Nanobody replacements against the molybdopterin synthase sulfur carrier subunit

The target is the molybdopterin synthase sulfur carrier subunit from Burkholderiales.

Target sequence: MQVNLRFFASLREALGAQRQLELPEGATVAQARQTLIDLGDPYASVLAADRAVRAALNQQVCEGGAILSHGDELAFFPPVTGG

Starting nanobody, numbered sequentially along the chain: EVQLVESGGGVVQPGGSLRLSCAASGFTFSDYMMSWVRQAPGKGPEWVSSILDDADFTLYADSVKGRFTISRDNSKNTLYLQMNSLRPEDTALYYCAKESDEIGGPGFYSSQGTLVTVSS

In silico complex, binder last:
């Protein structure tokens, strides 16, 4: 299945504004992030598992366990709350 | 120096509307994700809404979805929150927030905020 990725703010500067990503059927948001990391830099360094990165699925904030469907829009962006 | 100045708060009856504004300076406003965060009396901060550097990409907490609309005017360095169908539980001090300059860093909040009171 194919998912439409968007990168915002400082992530957009590092990774570009958007791309498509092919994933197995039933993949999660966490698996999409890991697949990007597995492509290597700049994805690996920017999206590394220890970095605070938030996600939204079809413009709704989501957790890593959310299930993706073909044609979904998946956005990654920095955290919205300081702390 | 980054400055965020909120305005537009006030006292309104349930079902009423208010429009909040946030004037931003000291940074390139159009490059940053902006958010509204609220703090009710005696509670911790609650994220309300965000607008990404693509102004058509907006995010809402479930509690406000369908009632609140976030927007931005990059030519005026101003963030907005249109609040409709206000409820007593929306009573809070509302802050605008700028994302961190560093990936994963803490965001910037003003110290003031603008008070919204929803009461009959």
């Amino acid at each position: 299945m194919q998912v439409n990725l968007r990168f915002f703010a400082s992530l957009r500067e590092a990774l570009g504004a958007q791309r498509q990503l092919e994933l197995p059927e039933g993949a999660t948001v966490a698996q999409a992030r890991q697949t990007l990391i597995d492509l290597g830099d700049p994805y690996a360094s920017v999206l590394a598992a220890d970095r605070a990165v938030r996600a939204a699925l079809n413009q709704q904030v989501c957790e890593g366990g959310a299930i993706l469907s073909h044609g979904d829009e998946l956005a990654f962006f920095p955290p919205v709350t300081g702390g | 120096e980054v400055q965020l100045v909120e305005s537009g708060g006030g006292v309104v009856q349930p079902g009423g509307s208010l429009r909040l504004s946030c004037a931003a300076s000291g940074f390139t406003f159009s490059d940053y994700m902006m958010s509204w965060v609220r703090q009710a009396p005696g509670k911790g901060p609650e994220w309300v809404s965000s607008i990404l550097d693509d102004a058509d990409f907006t995010l809402y907490a479930d509690s406000v979805k369908g009632r609140f609309t976030i927007s931005r005017d990059n030519s005026k360095n101003t963030l907005y929150l249109q609040m409709n169908s206000l409820r007593p539980e929306d009573t809070a001090l509302y802050y605008c927030a700028k994302e961190s300059d560093e990936i994963g860093g803490p965001g910037f909040y003003s110290s003031q905020g603008t008070l919204v009171t929803v009461s009959s």

All structures and binding effects here are computed rather than measured.

The predicted binding call for the nanobody mutant D53P+F57I is a loss against the starting design, the first reference. Binder D53 forms a salt bridge with target R12 and a hydrogen bond to the target A9 backbone, while binder F57 lies against target F8, A56, Q59, E73 and A75. The mutant has no reliable pose, but proline cannot supply those polar contacts and isoleucine lacks the broad ring.

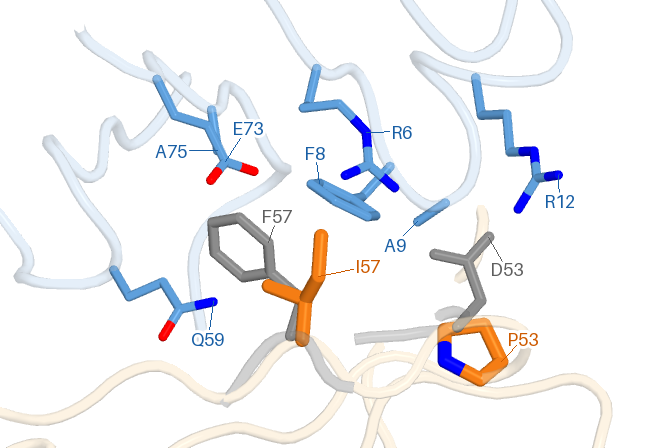
D53P+F57I near target F8, A9 and R12, with old side chains gray, new ones orange and target residues blue. These views use one predicted model apiece and draw its polar contacts as dashes; the text goes by what most predictions agree on, which may be fewer bonds.

After D54R+G104V, the predicted affinity is lower. Binder D54 pairs with target R6, so arginine would replace an attraction with a repulsion. Binder G104 grazes target A52 and P79, where valine might crowd the loop. Both explanations are inferences, since the mutant cannot be placed with confidence.

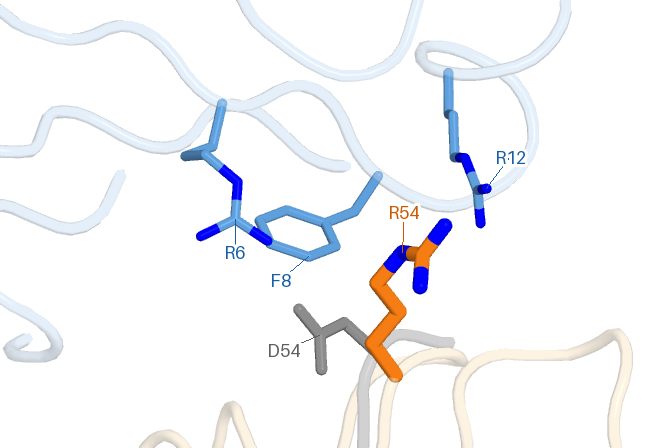
D54R near target R6, F8 and R12.

In the T58S+I103D mutant, modelled binding is weaker than in the reference. Binder T58 only brushes target Q59, whereas binder I103 rests on target L11 and V46. The new pose is uncertain, though a charge beside those hydrophobic side chains is a plausible cost.

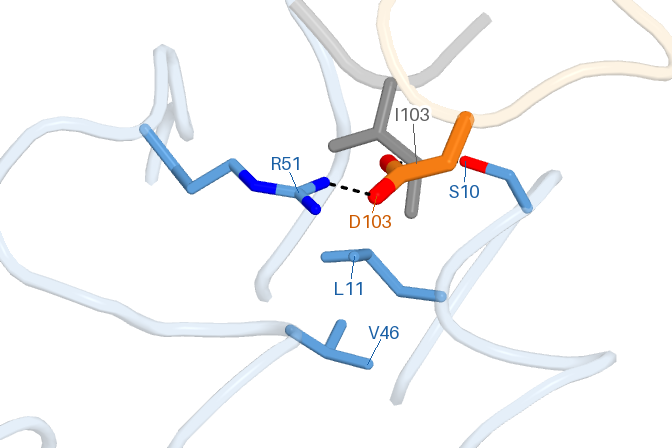
I103D near target L11, V46 and R51.

As predicted here, L52M+F57Y is a gain for binding, and it becomes the reference. Binder M52 keeps leucine's contacts with target F8 and F77, and its flexible chain may fit those rings better. Binder Y57 retains target F8, Q59 and A75 but gives up A56 and E73, and binder D53 comes off target F8. The contacts alone do not explain the gain.

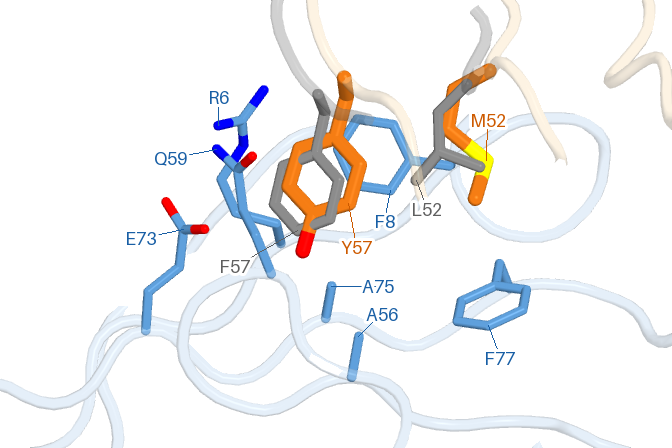
L52M+F57Y near target F8, Q59, A75 and F77.

The computed call for Y57F+G107S is essentially no change, so the reference stays. Either ring at binder position 57 meets target F8, Q59 and A75, suggesting that the hydroxyl matters little here. Binder S107 adds hydrogen bonds to target T81, which glycine only skims, without a net benefit to the pair.

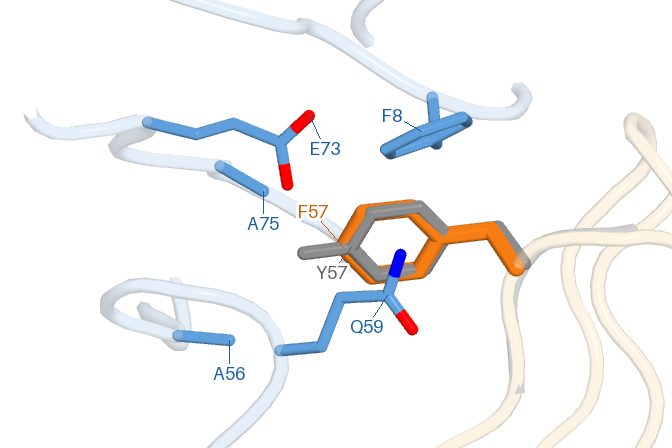
Y57F near target F8, Q59 and A75.

After E99L+G107R, the expected affinity is lower. Binder position 99 trades a hydrogen bond with target S10 for nonpolar contact with target P78 and V80, and binder R107 bonds to the target V80 backbone. Elsewhere, binder M33, D53 and D54 lose contacts with target P78, A9 and F8, respectively. The new interactions apparently fail to repay these losses.

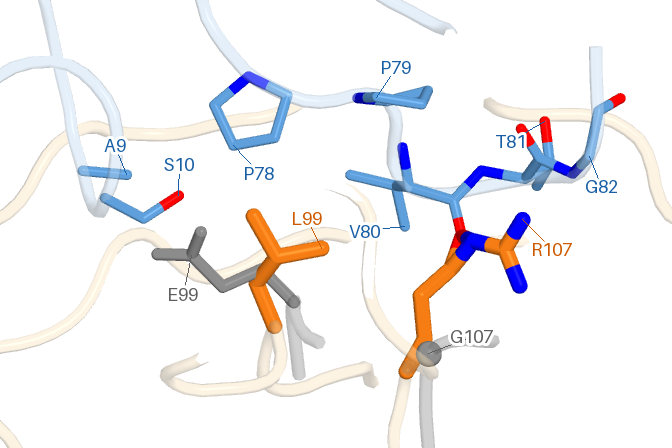
E99L+G107R near target S10, P78 and V80.

In the S35N+Y57S mutant, predicted binding is far weaker than in the reference, and no dependable pose emerges. Binder S35 sits against target V80, where asparagine may be too large. Serine at binder position 57 removes the ring covering target F8, Q59 and A75, probably leaving that patch poorly filled.

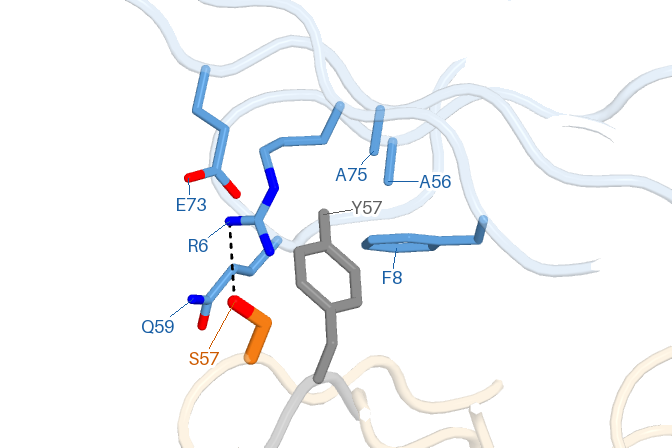
Y57S near target F8, Q59 and A75.

By the predictions, M52W+Y109S is a large loss for binding. Tryptophan may be too bulky where binder M52 meets target F8 and F77. Serine is probably too short to replace binder Y109, which lies along target T81 and G82 and hydrogen-bonds to the T81 backbone. The mutant's own contacts are unresolved.

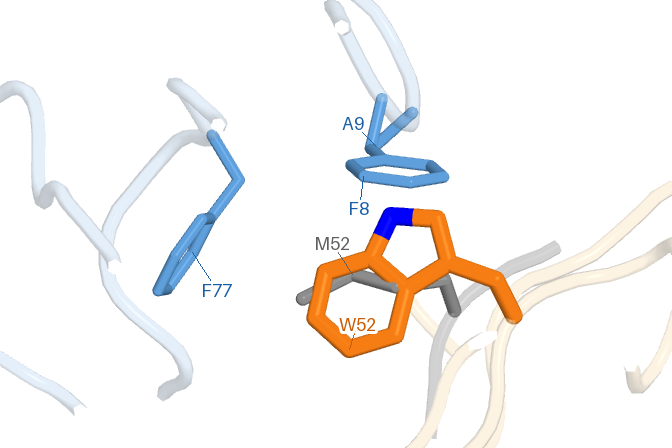
M52W near target F8, A9 and F77.

The predicted call for D54F+Y57L is a loss. Binder F54 leans on target R12, giving up aspartate's salt bridge to target R6 and contact with F8, while binder L57 no longer reaches target A75. Binder D53 also loses its bond to target A9, and binder L59 leaves target Q59. Hydrophobic contact seems a poor substitute for the charge pair and the tyrosine ring.

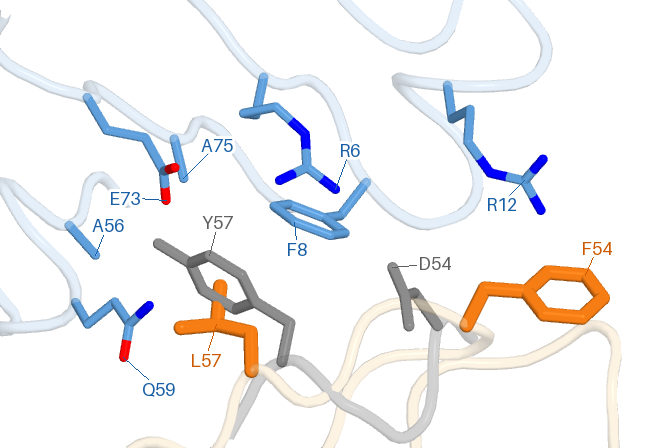
D54F+Y57L near target R6, F8, R12 and A75.

After I103H+F108N, the computed affinity is higher, and this mutant becomes the reference. Binder I103 touches target L11 and V46 and bonds through its backbone to target R51, yet H103 holds no lasting contact. Binder N108 just reaches target T81, where F108 has no steady partner, and binder D53 now settles against target A9. These contacts offer little explanation, although the more polar loop may adopt a better shape.

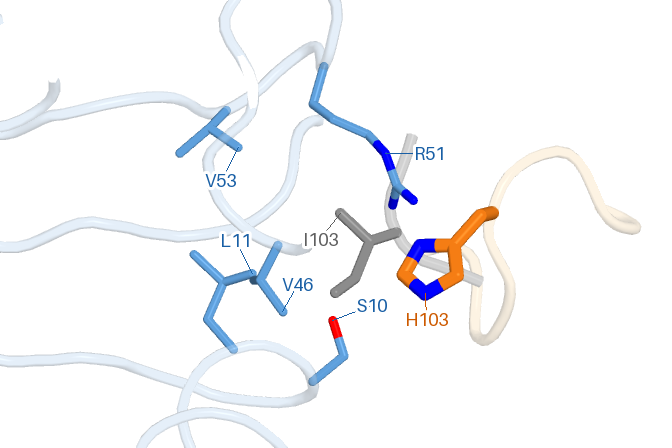
I103H near target L11, V46 and R51.

In the Y57F+N108Y mutant, modelled binding is weaker than in the reference. Binder F57 keeps target F8, Q59 and A75, while Y108 loses asparagine's light touch on target T81. Since Y57F is tolerated alongside G107S, suspicion falls on the aromatic residue at binder position 108, but neither replacement is isolated.

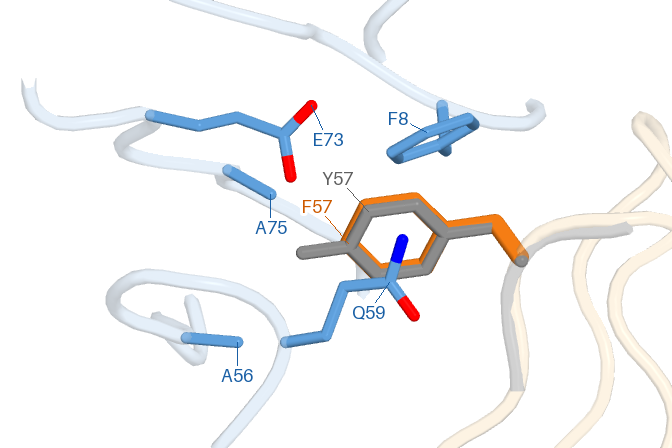
Y57F near target F8, Q59 and A75.

As modelled, M33L+Y57S is a large loss for binding, with no trustworthy pose. Binder M33 stretches across target F77, P78 and V80, a surface that branched leucine may follow less well. This is also another steep drop with serine at binder position 57, consistent with a need for a ring beside target F8.

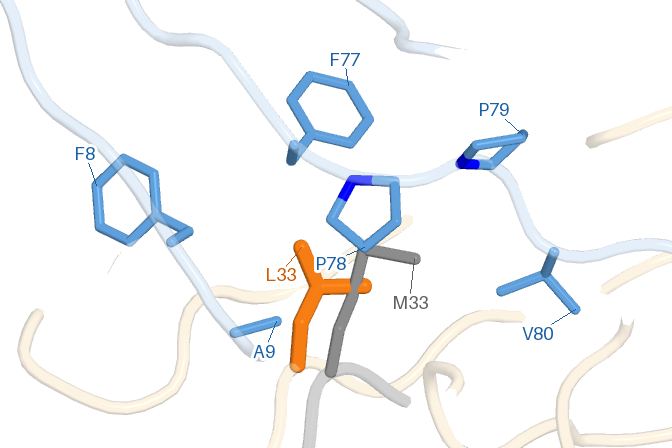
M33L near target F77, P78 and V80.

The computed call for M33Q+H103P is a loss. Binder Q33 keeps target V80 and hydrogen-bonds to the target P78 backbone, but lacks methionine's nonpolar contact with target F77 and P78. An amide probably suits this hydrophobic patch less well. Binder P103 gains only a glancing contact with target R51 and may constrain the loop.

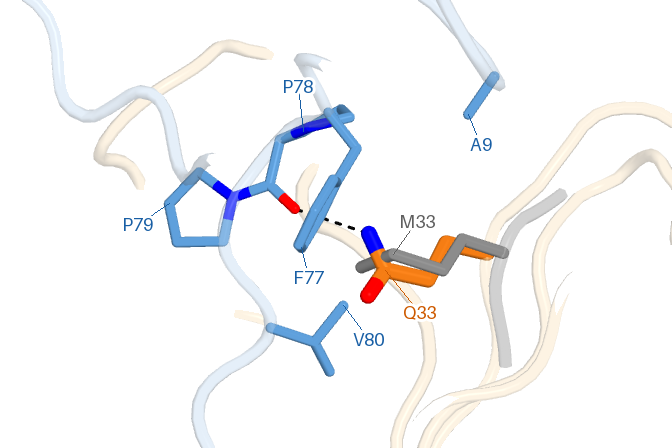
M33Q near target F77, P78 and V80.

After D31S+Y32K, the predicted affinity is far higher, and both replacements enter the reference. Binder D31 holds a negative charge close to target E13, whereas neutral S31 sits lightly by target A9, S10 and E13. Relief of that repulsion is the likeliest explanation. Binder K32 only grazes target A9, where Y32 has no steady contact, but its positive charge may also help.

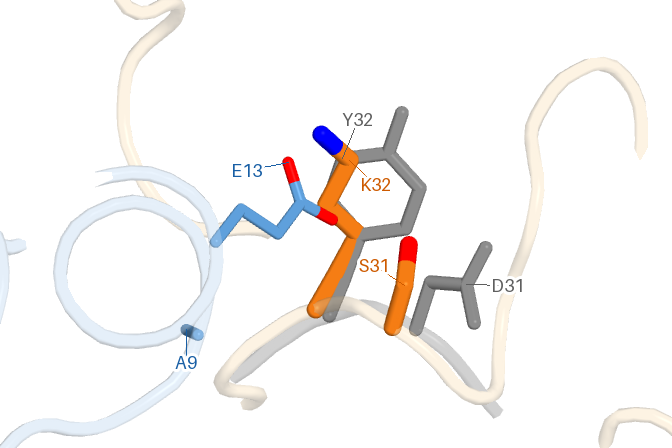
D31S+Y32K near target A9 and E13.

In the S31D+M52L mutant, expected binding is far weaker than in the reference. Binder D31 again faces the like charge of target E13, while binder L52 meets target F8 and F77 as methionine does. This supports the repulsion idea and suggests that binder K32 cannot sustain the gain alone, though leucine may share the blame.

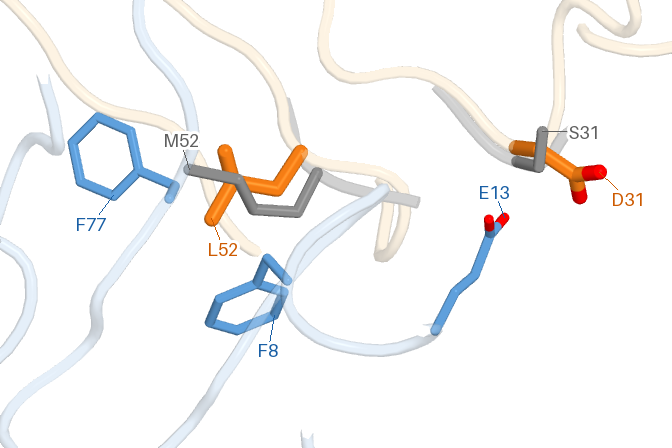
S31D+M52L near target F8, E13 and F77.

Going by the predictions, M52W+D53V is a large loss for binding. Valine cannot reproduce binder D53's salt bridge to target R12 or its hydrogen bond to the target A9 backbone, and tryptophan again adds bulk beside target F8 and F77. No reliable pose shows which matters more.

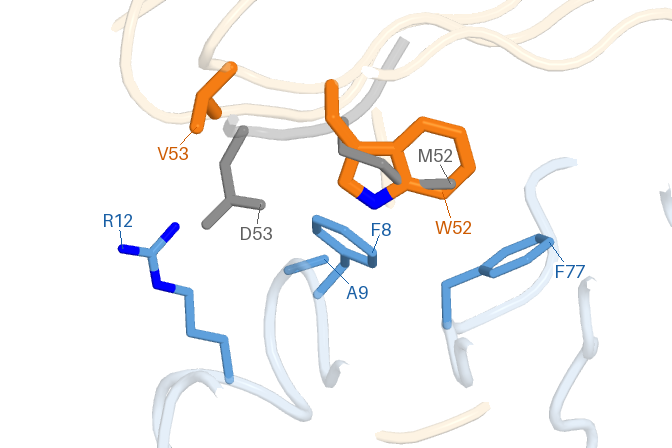
M52W+D53V near target F8, A9, R12 and F77.

The modelled call for M52W+G107N is a large loss. Binder W52 still meets target F8 and F77, but binder M33 loses target F77 and binder D53 loses target A9, as if the large ring displaces its neighbors. Binder N107 drops glycine's faint contact with target T81. New contacts from binder E99 to target A9 and binder H103 to target R51 evidently do not compensate.

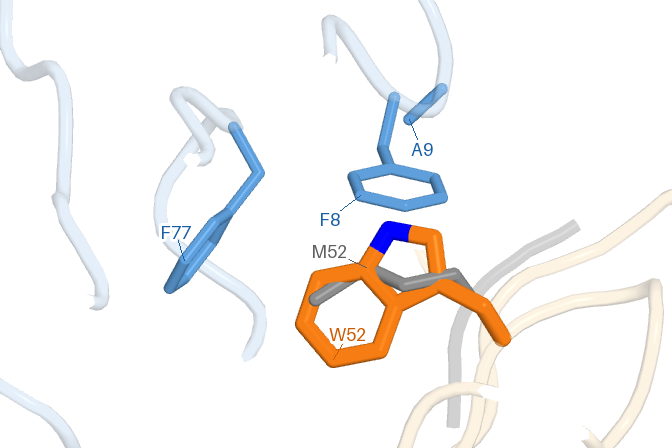
M52W near target F8, A9 and F77.

After H103I+G107S, the predicted affinity is lower. Binder I103 regains target L11, V46 and R51, binder S107 and Y109 hydrogen-bond to target T81, and binder W47 reaches target V80. However, the backbone hydrogen bond between binder S100 and target P79 disappears. That pairing may matter more than the added contacts.

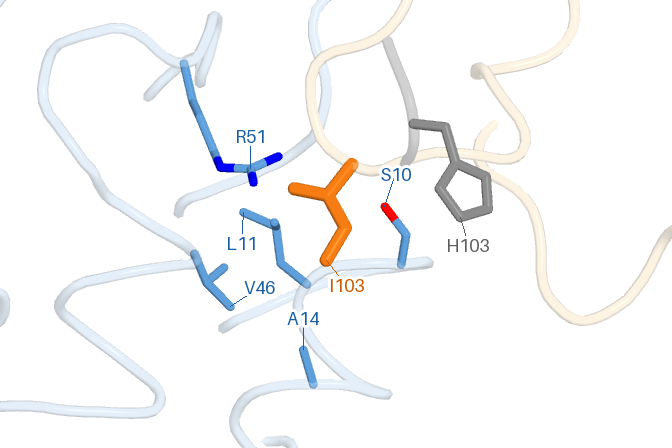
H103I near target L11, V46 and R51, with the old binder laid onto the new pose.

In the S31D+Y57E mutant, computed binding is far weaker than in the reference, and its placement is uncertain. Binder D31 would restore the repulsion with target E13, while binder E57 would put a charge where the ring covers target F8, Q59 and A75.

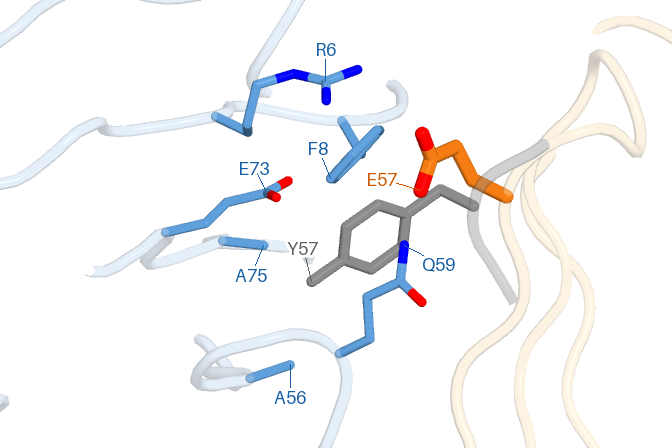
Y57E near target F8, Q59, E73 and A75.

The best design overall carries D31S+Y32K+M52 and its other retained changes, in full D31S+Y32K+L52M+F57Y+I103H+F108N, and is predicted to bind far better than the start, with a confidently modelled interface.

Final nanobody: EVQLVESGGGVVQPGGSLRLSCAASGFTFSSKMMSWVRQAPGKGPEWVSSIMDDADYTLYADSVKGRFTISRDNSKNTLYLQMNSLRPEDTALYYCAKESDEHGGPGNYSSQGTLVTVSS

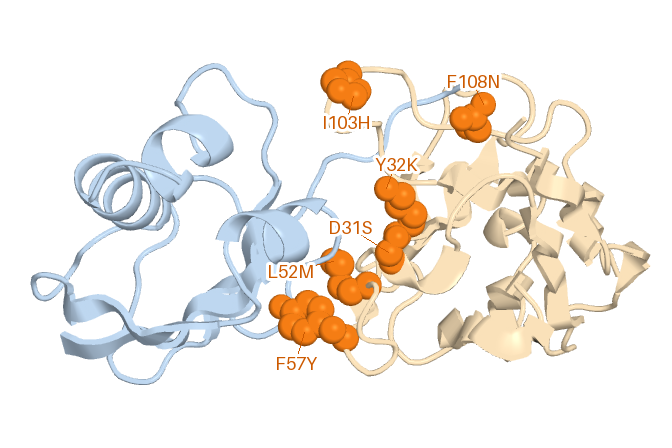
The final complex, with the target pale blue, the binder pale orange and side chains that differ from the start as orange spheres.

The predictions favor a hydrophobic core of well-matched size around target F8 and F77. On the binder, that means flexible methionines at 33 and 52 and an aromatic ring at 57. Beside them, binder L59 covers target A56, Q59, V61 and F77, binder W47 meets target V61, and small binder S35 meets target V80.

Around that core, they favor acidic binder D53 and D54 opposite target R12 and R6, but a small neutral residue at binder position 31 near target E13, accompanied by binder K32. In the binder's long loop, the favored arrangement has polar H103 and N108, with E99 bonding to target S10, S100 pairing with the target P79 backbone and Y109 resting on target G82.

Because the replacements come in pairs, individual preferences remain inferences. The predictions argue against an acid at binder position 31, tryptophan at 52, a nonaromatic residue at 57, removal of the acids at 53 and 54, and extra loop contacts gained at the expense of existing hydrogen bonds.